# Reviewing nanobody swaps against a Methylobacterium YdcH family protein

The starting design is a 115-residue nanobody that sits against a largely helical surface of a YdcH family protein from an unclassified Methylobacterium.

Target sequence: MSHVPHELANEFPDQGGRIQALRQADGRFAALVERYHTINRAVHRMEARIEPVSDETERAARLERLRLKDEIARWLDAAPRGRQGAELAGH

Starting nanobody: EVQLVESGGGLVQAGESLRLSCAASGSTYDILVVGWYRQPPGKQREGVAAITSSDITAYAESVKGRFAISKANAKNTVYLQMNSLRPEDTAVYYCKVIAPFGDYWGQGTQVTVSS

Numbering runs sequentially along each chain and follows no antibody scheme. All structures and effects on binding described here are computed predictions, not laboratory measurements.

In CDR1, binder L32 rests on target R35, T38 and I39. In CDR2, binder T52, S53 and S54 hydrogen-bond to target E64, while binder I56 and A58 lie along the helix from target E56 to L63. In CDR3, binder I98 touches target A42, and binder K96 and D103 form salt bridges with target E51 and R45, respectively.

## A to K at position 50

The first candidate puts a long, positive side chain in place of binder A50, a CDR2 residue that only grazes target T57. It is expected to be a much weaker binder, and the starting design stays. No reliable pose emerges, possibly because lysine needs more room than this spot offers.

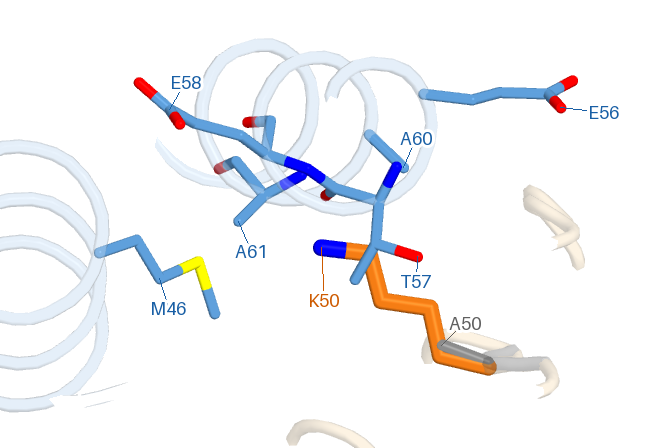
A to K at position 50, overlaid on the earlier pose near target E56, T57 and A60, with the old side chain gray, the new one orange and target residues blue. Only one of the repeated predictions is pictured each time, with dashes for its possible hydrogen bonds; some don't hold up in repeat predictions, and the text doesn't count them.

## T to S at position 57

Binder T57, in CDR2, has no steady contact with the target, and this swap removes its methyl group. The candidate is expected to be a stronger binder and becomes the best design so far.

The serine makes no steady contact either. Elsewhere, binder V33, A60 and I98 gain packing on target T57, E56 and E51, respectively, while binder Y37 leaves target V53. The benefit seems indirect, perhaps a resettling of the loop.

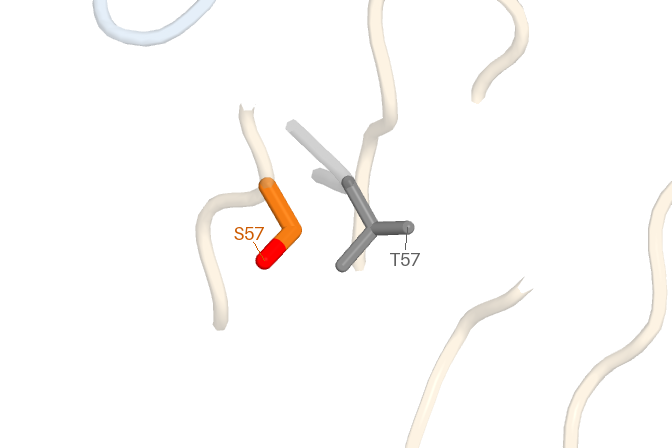
T to S at position 57, with no target residue close enough to be drawn.

## T to D at position 52

Binder T52 packs against target A60 and E64 and hydrogen-bonds to the latter. With aspartate here, the design is expected to be a far weaker binder, so threonine stays. The complex cannot be placed confidently. A likely cause is that a hydroxyl partner for target E64 has become a repelling negative charge.

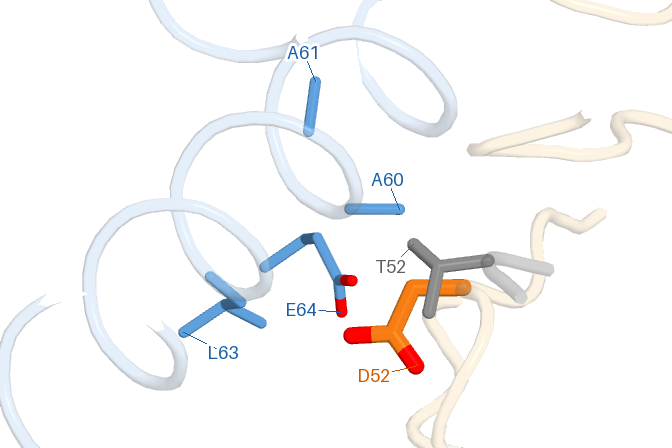
T to D at position 52, beside target A60, A61, L63 and E64.

## Y to P at position 59

In the best design so far, CDR2 residue Y59 hydrogen-bonds through its backbone to target R59. Predicted binding is about unchanged with proline, and the swap is not kept. The proline merely brushes target E56, and binder A60 loses a backbone hydrogen bond to that residue. Neither those bonds nor the tyrosine ring appears essential.

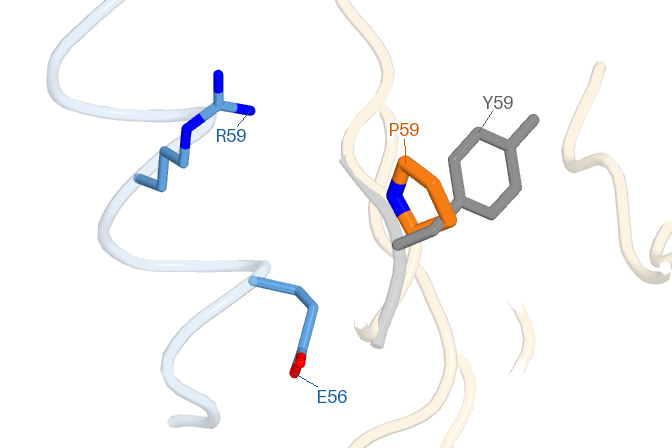
Y to P at position 59, near target E56 and R59.

## V to G at position 33

This swap removes the side chain of binder V33, in CDR1, which lies against target T57. A much weaker binder is expected, and valine stays. Glycine makes no steady contact. Binder I98 shifts from target E51 to T57, and binder A60 and K96 each lose a hydrogen bond. Valine probably both fills space and steadies the loop.

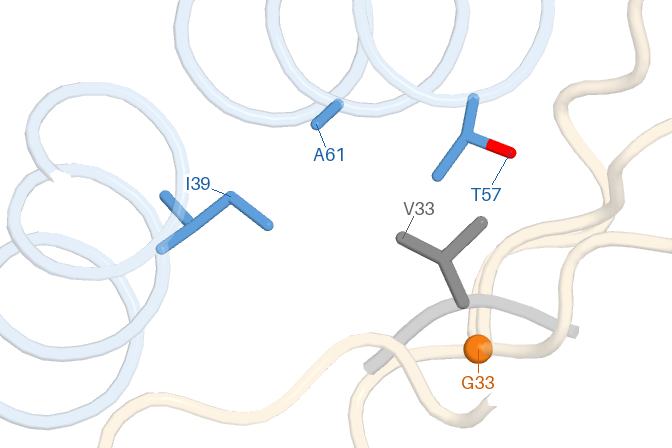
V to G at position 33, with target I39, T57 and A61.

## T to Q at position 52, A to T at 58, G to N at 102

All three binder residues grow. T52 bonds to target E64, A58 rests on target E56, and G102, in CDR3, lightly touches target E51. The candidate is expected to be a much weaker binder and is dropped. It has no dependable pose. Glutamine may be too long for the spot beside target E64, but the three effects cannot be separated.

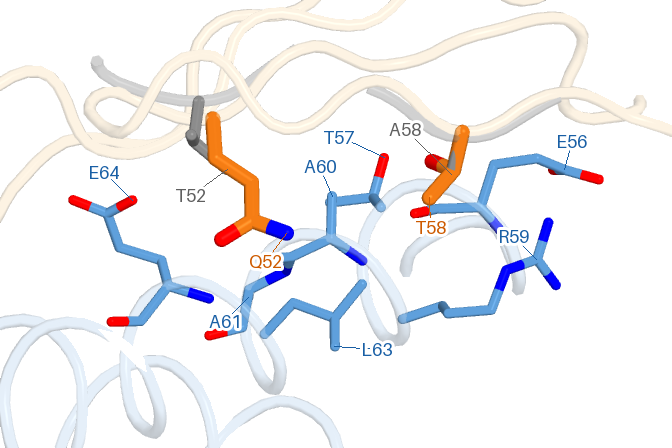
T to Q at position 52 and A to T at 58, overlaid on the earlier pose along target E56, A60 and E64.

## G to E at position 35, Y to F at 59, P to L at 100

Binder G35, in CDR1, grazes target T57, while binder Y59 bonds to target R59 and binder P100 lies on target T38. Together, the swaps are expected to give a far weaker binder, and none is kept.

The pose shifts. The new glutamate sits near the like charge of target E51, the phenylalanine makes only slight contact, and the leucine meets target E34 and R35. Binder L32 and V33 lose their packing on target I39 and T57. Repulsion may contribute, as may the loss of proline's rigidity.

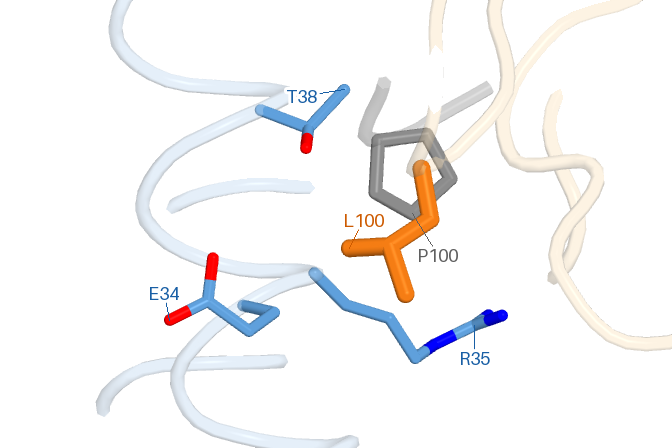
P to L at position 100, with the old binder overlaid on the new pose near target E34, R35 and T38.

## L to M at position 32, K to R at 96, P to Y at 100

Binder L32 covers target T38 and I39, binder K96 bonds to the backbone of target P52, and binder P100 touches target T38. This candidate is expected to be a weaker binder and is set aside.

Methionine adds target A42, arginine keeps the backbone bond, and tyrosine adds packing and a hydrogen bond with target R41. Binder I98 loses target M46, but the contacts do not clearly explain the decline.

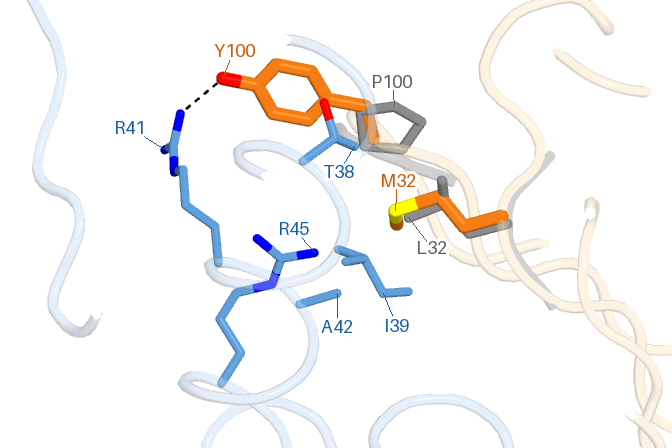
L to M at position 32 and P to Y at 100, beside target T38, I39, R41 and A42.

## I to D at position 56, A to E at 58, Y to D at 59

Three acids enter CDR2. Binder I56 packs on target L63, E64 and R67, binder A58 on target E56, and binder Y59 bonds to target R59. The result is expected to be a much weaker binder and is not carried forward.

Binder D56 and E58 form salt bridges with target R67 and R59, while binder D59 hardly makes contact. Packing on target L63 disappears. Exposed salt bridges probably repay little of that loss, especially with the acidic target E56 and E64 nearby.

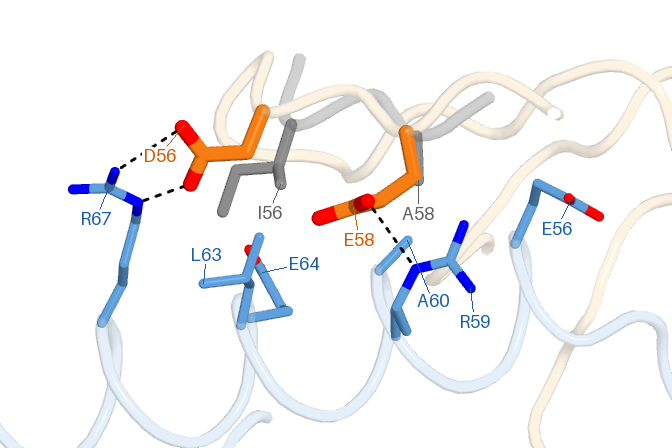
I to D at position 56 and A to E at 58, with target E56, R59, L63 and R67.

## S to E at position 54, A to K at 58, I to M at 98

Binder S54 hydrogen-bonds to target R35, E64 and R67. Binder A58 touches target E56, and binder I98 rests on target M46 and E51. A far weaker binder is expected, so the best design so far stands. No trustworthy pose is found. Glutamate beside target E64 is one suspect, though any of the swaps could be responsible.

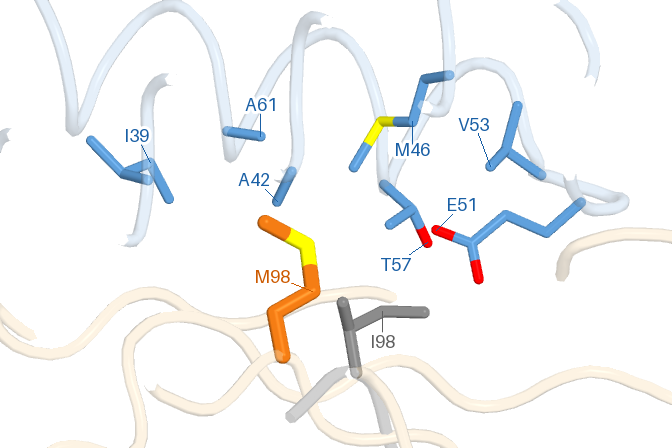
I to M at position 98, among target A42, M46, E51 and T57.

## I to R at position 98

Here only binder I98 changes, trading its packing on target M46 and E51 for a long, charged side chain. The candidate is expected to be a much weaker binder, and isoleucine stays. The pose is uncertain. Although arginine could in principle pair with target E51, it probably suits the nonpolar surroundings and nearby target R45 poorly.

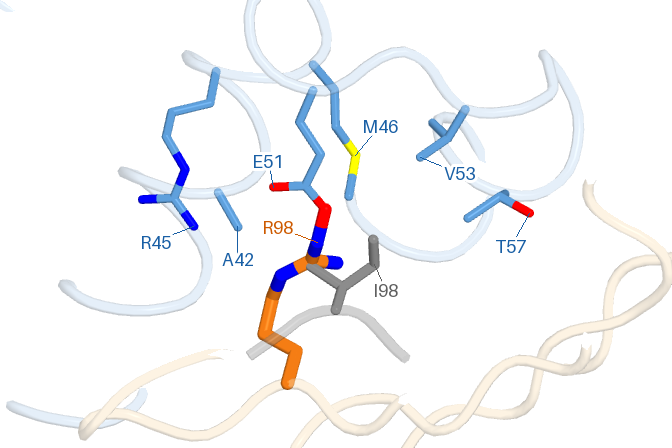
I to R at position 98, near target R45, M46 and E51.

## V to M at position 33, T to V at 52, S to R at 54

Binder V33 lies on target T57, and binder T52 and S54 both offer hydroxyls to target E64. With these swaps, a weaker binder is expected, and the candidate is dropped.

In a shifted pose, methionine reaches target M46, valine packs on target A60 and E64 without a hydrogen bond, and arginine finds no steady partner. Losing both bonds to target E64 is a plausible cost.

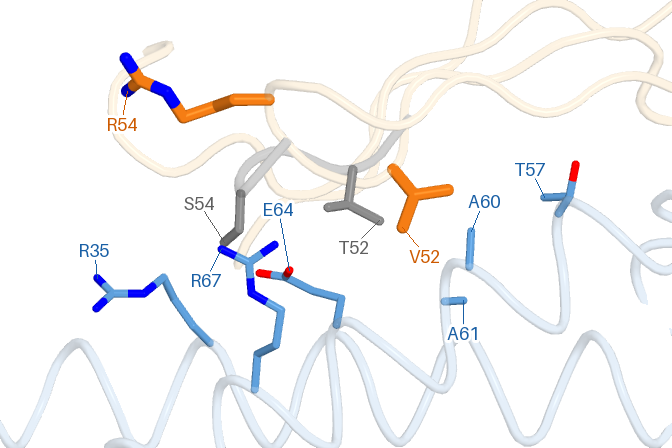
T to V at position 52 and S to R at 54, near target A60, E64 and R67.

## L to Y at position 32, S to T at 54, I to R at 56

Binder L32 sits on target T38 and I39, binder S54 bonds to target R35, E64 and R67, and binder I56 packs on target L63, E64 and R67. This combination is expected to be a far weaker binder and is discarded. With no credible pose to inspect, crowding and repulsion from target R67 remain guesses.

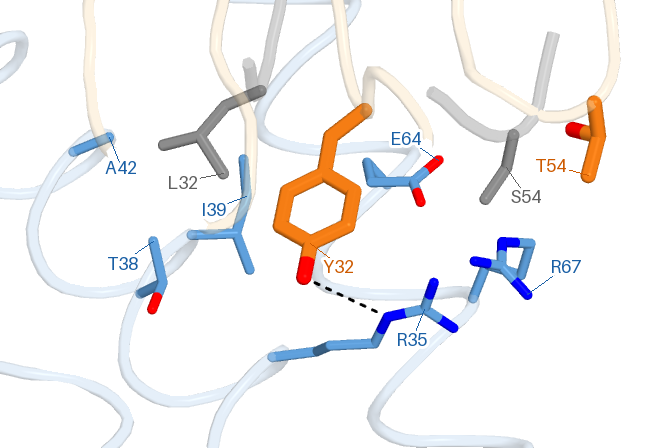
L to Y at position 32 and S to T at 54, with target T38, I39, E64 and R67.

## A to V at position 58

This swap adds two methyl groups to binder A58, which packs only on target E56. The candidate is expected to be a stronger binder and takes over as the best design so far.

Valine spans target E56, R59 and A60, apparently filling a shallow space on the helix without adding charge. Binder V33 gains target A61, binder I98 moves from target E51 to T57, and binder A60 stops packing on target E56.

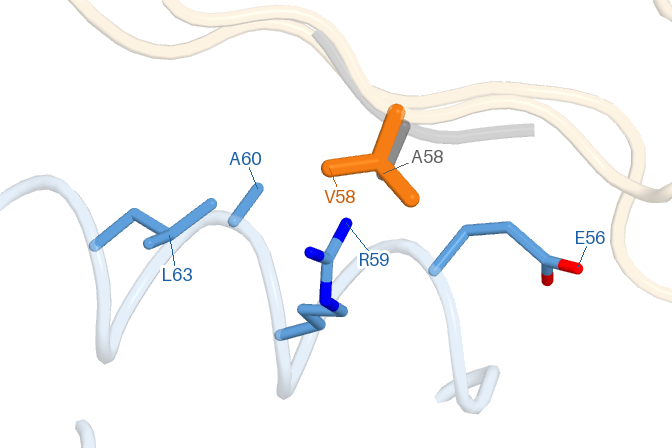
A to V at position 58, beside target E56, R59, A60 and L63.

## G to D at position 35, A to T at 50, Y to F at 59

Binder G35 grazes target T57, binder A50 now packs on target E56 and T57, and binder Y59 just brushes target E56. The swaps are expected to make a weaker binder and are not adopted.

Aspartate hydrogen-bonds to target T57, threonine packs on target T57 and A60, and phenylalanine remains peripheral. Binder V33, however, loses target T57 and A61, suggesting that the larger side chains displace useful packing.

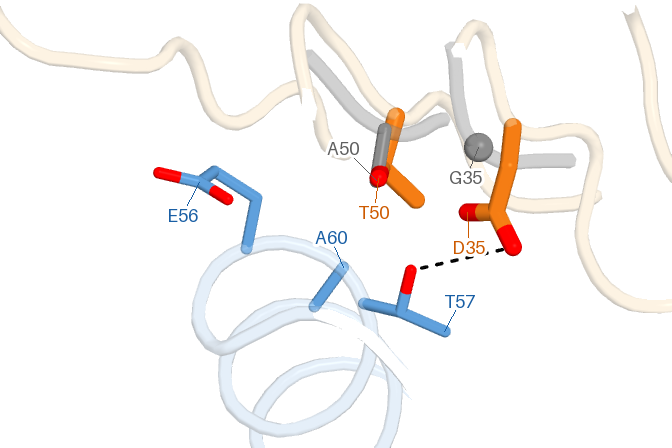
G to D at position 35 and A to T at 50, near target E56, T57 and A60.

## V to I at position 33, S to A at 54, D to W at 103

Binder V33 packs on target T57 and A61. Binder S54 bonds to target R35 and E64 and touches R67, while binder D103, in CDR3, lies against the like-charged target E51. The candidate is expected to be about as strong a binder as the best design so far, which stays.

Isoleucine keeps valine's contacts, alanine retains only target R67, and tryptophan packs on target E51. The hydroxyl at position 54 may be dispensable, though relief of repulsion at 103 could mask its loss.

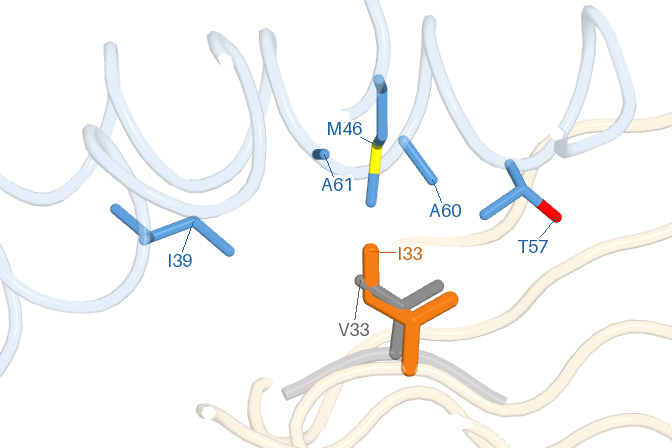
V to I at position 33, with target I39, M46, T57 and A61.

## S to W at position 54, I to L at 56, I to A at 98

Binder S54 sits by target R35, E64 and R67, binder I56 rests on target L63, E64 and R67, and binder I98 covers target M46 and T57. The candidate is expected to be a much weaker binder and is left behind. It yields no reliable pose. Tryptophan may crowd the helix, or alanine may leave a gap.

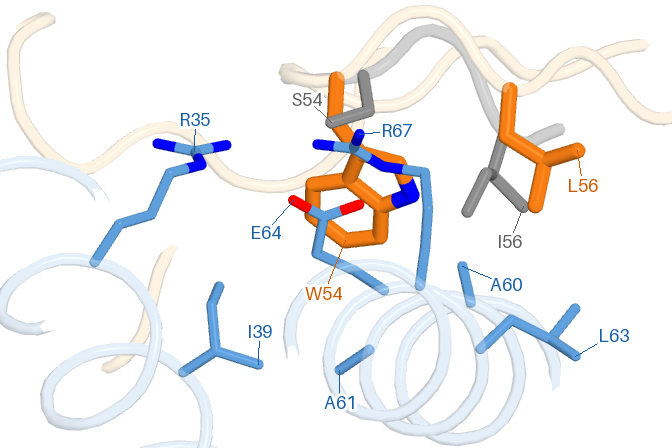
S to W at position 54 and I to L at 56, near target R35, L63, E64 and R67.

## T to S at position 52, S to G at 54, I to V at 98

Each swap trims a binder side chain. T52 and S54 both bond to target E64, and I98 packs on target M46 and T57. A stronger binder is expected, and all three swaps are kept.

Serine preserves its bond to target E64, glycine bonds to it through the backbone, and valine only skims target A42, R45 and T57. Binder Y37 moves from target S54 to D55, while binder K96 loses its bond to target P52 and nears the like-charged target R49. Smaller side chains may let the loops seat better, but no single swap can be credited.

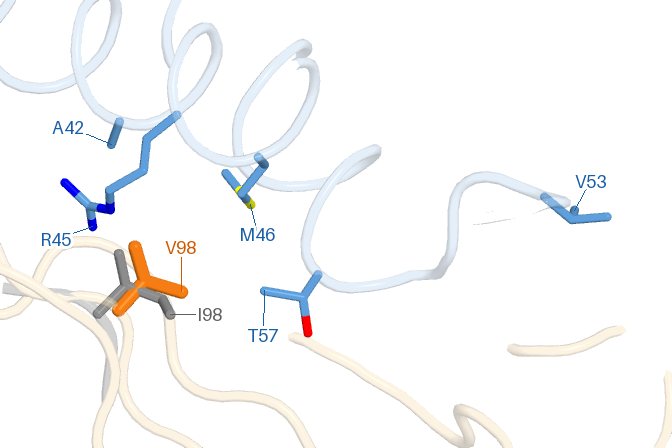
I to V at position 98, among target A42, R45, M46 and T57.

## What this target wants from a binder

The best design overall carries S52, G54, S57, V58 and V98. It has a confidently modelled interface and is expected to be a much stronger binder than the start.

Final nanobody: EVQLVESGGGLVQAGESLRLSCAASGSTYDILVVGWYRQPPGKQREGVAAISSGDISVYAESVKGRFAISKANAKNTVYLQMNSLRPEDTAVYYCKVVAPFGDYWGQGTQVTVSS

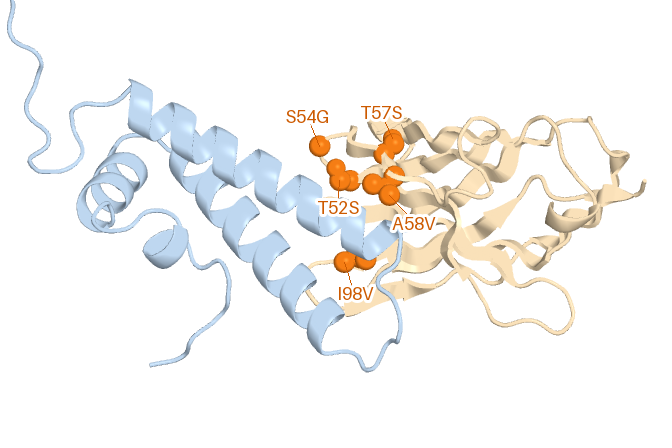
The final complex, with the target pale blue, the binder pale orange and the side chains that differ from the start as orange spheres.

The predictions favor small hydrogen-bond donors around target E64: serines at binder positions 52 and 53, and a small residue at 54, where the backbone can serve. Along the same helix they favor compact nonpolar side chains, with binder V33 (or possibly isoleucine) on target T57 and A61, binder A50 on target E56 and T57, binder I56 on target L63 and R67, and binder V58 across target E56, R59 and A60. Serine is preferred at binder position 57, apparently indirectly, while 59 tolerates proline.

On the other helix, binder L32 and P100 cover target T38, with the leucine also reaching target I39, and a branched nonpolar residue suits position 98. The backbone of binder A99 and P100 bonds to target R45, binder D103 pairs with target R45 and R49, and framework Y37 bonds to target D55 and T57. These polar contacts belong to the final model, and their individual value is untested.

The predictions argue against lysine at binder position 50, aspartate at 52, arginine at 98 and glycine at 33. Less certainly, since they come only in combinations, acids at 35, bulk at 54 and charge at 56 or 58 are also disfavored. Despite this target's many charged residues, a close fit of modest side chains fares better in the models than added charge.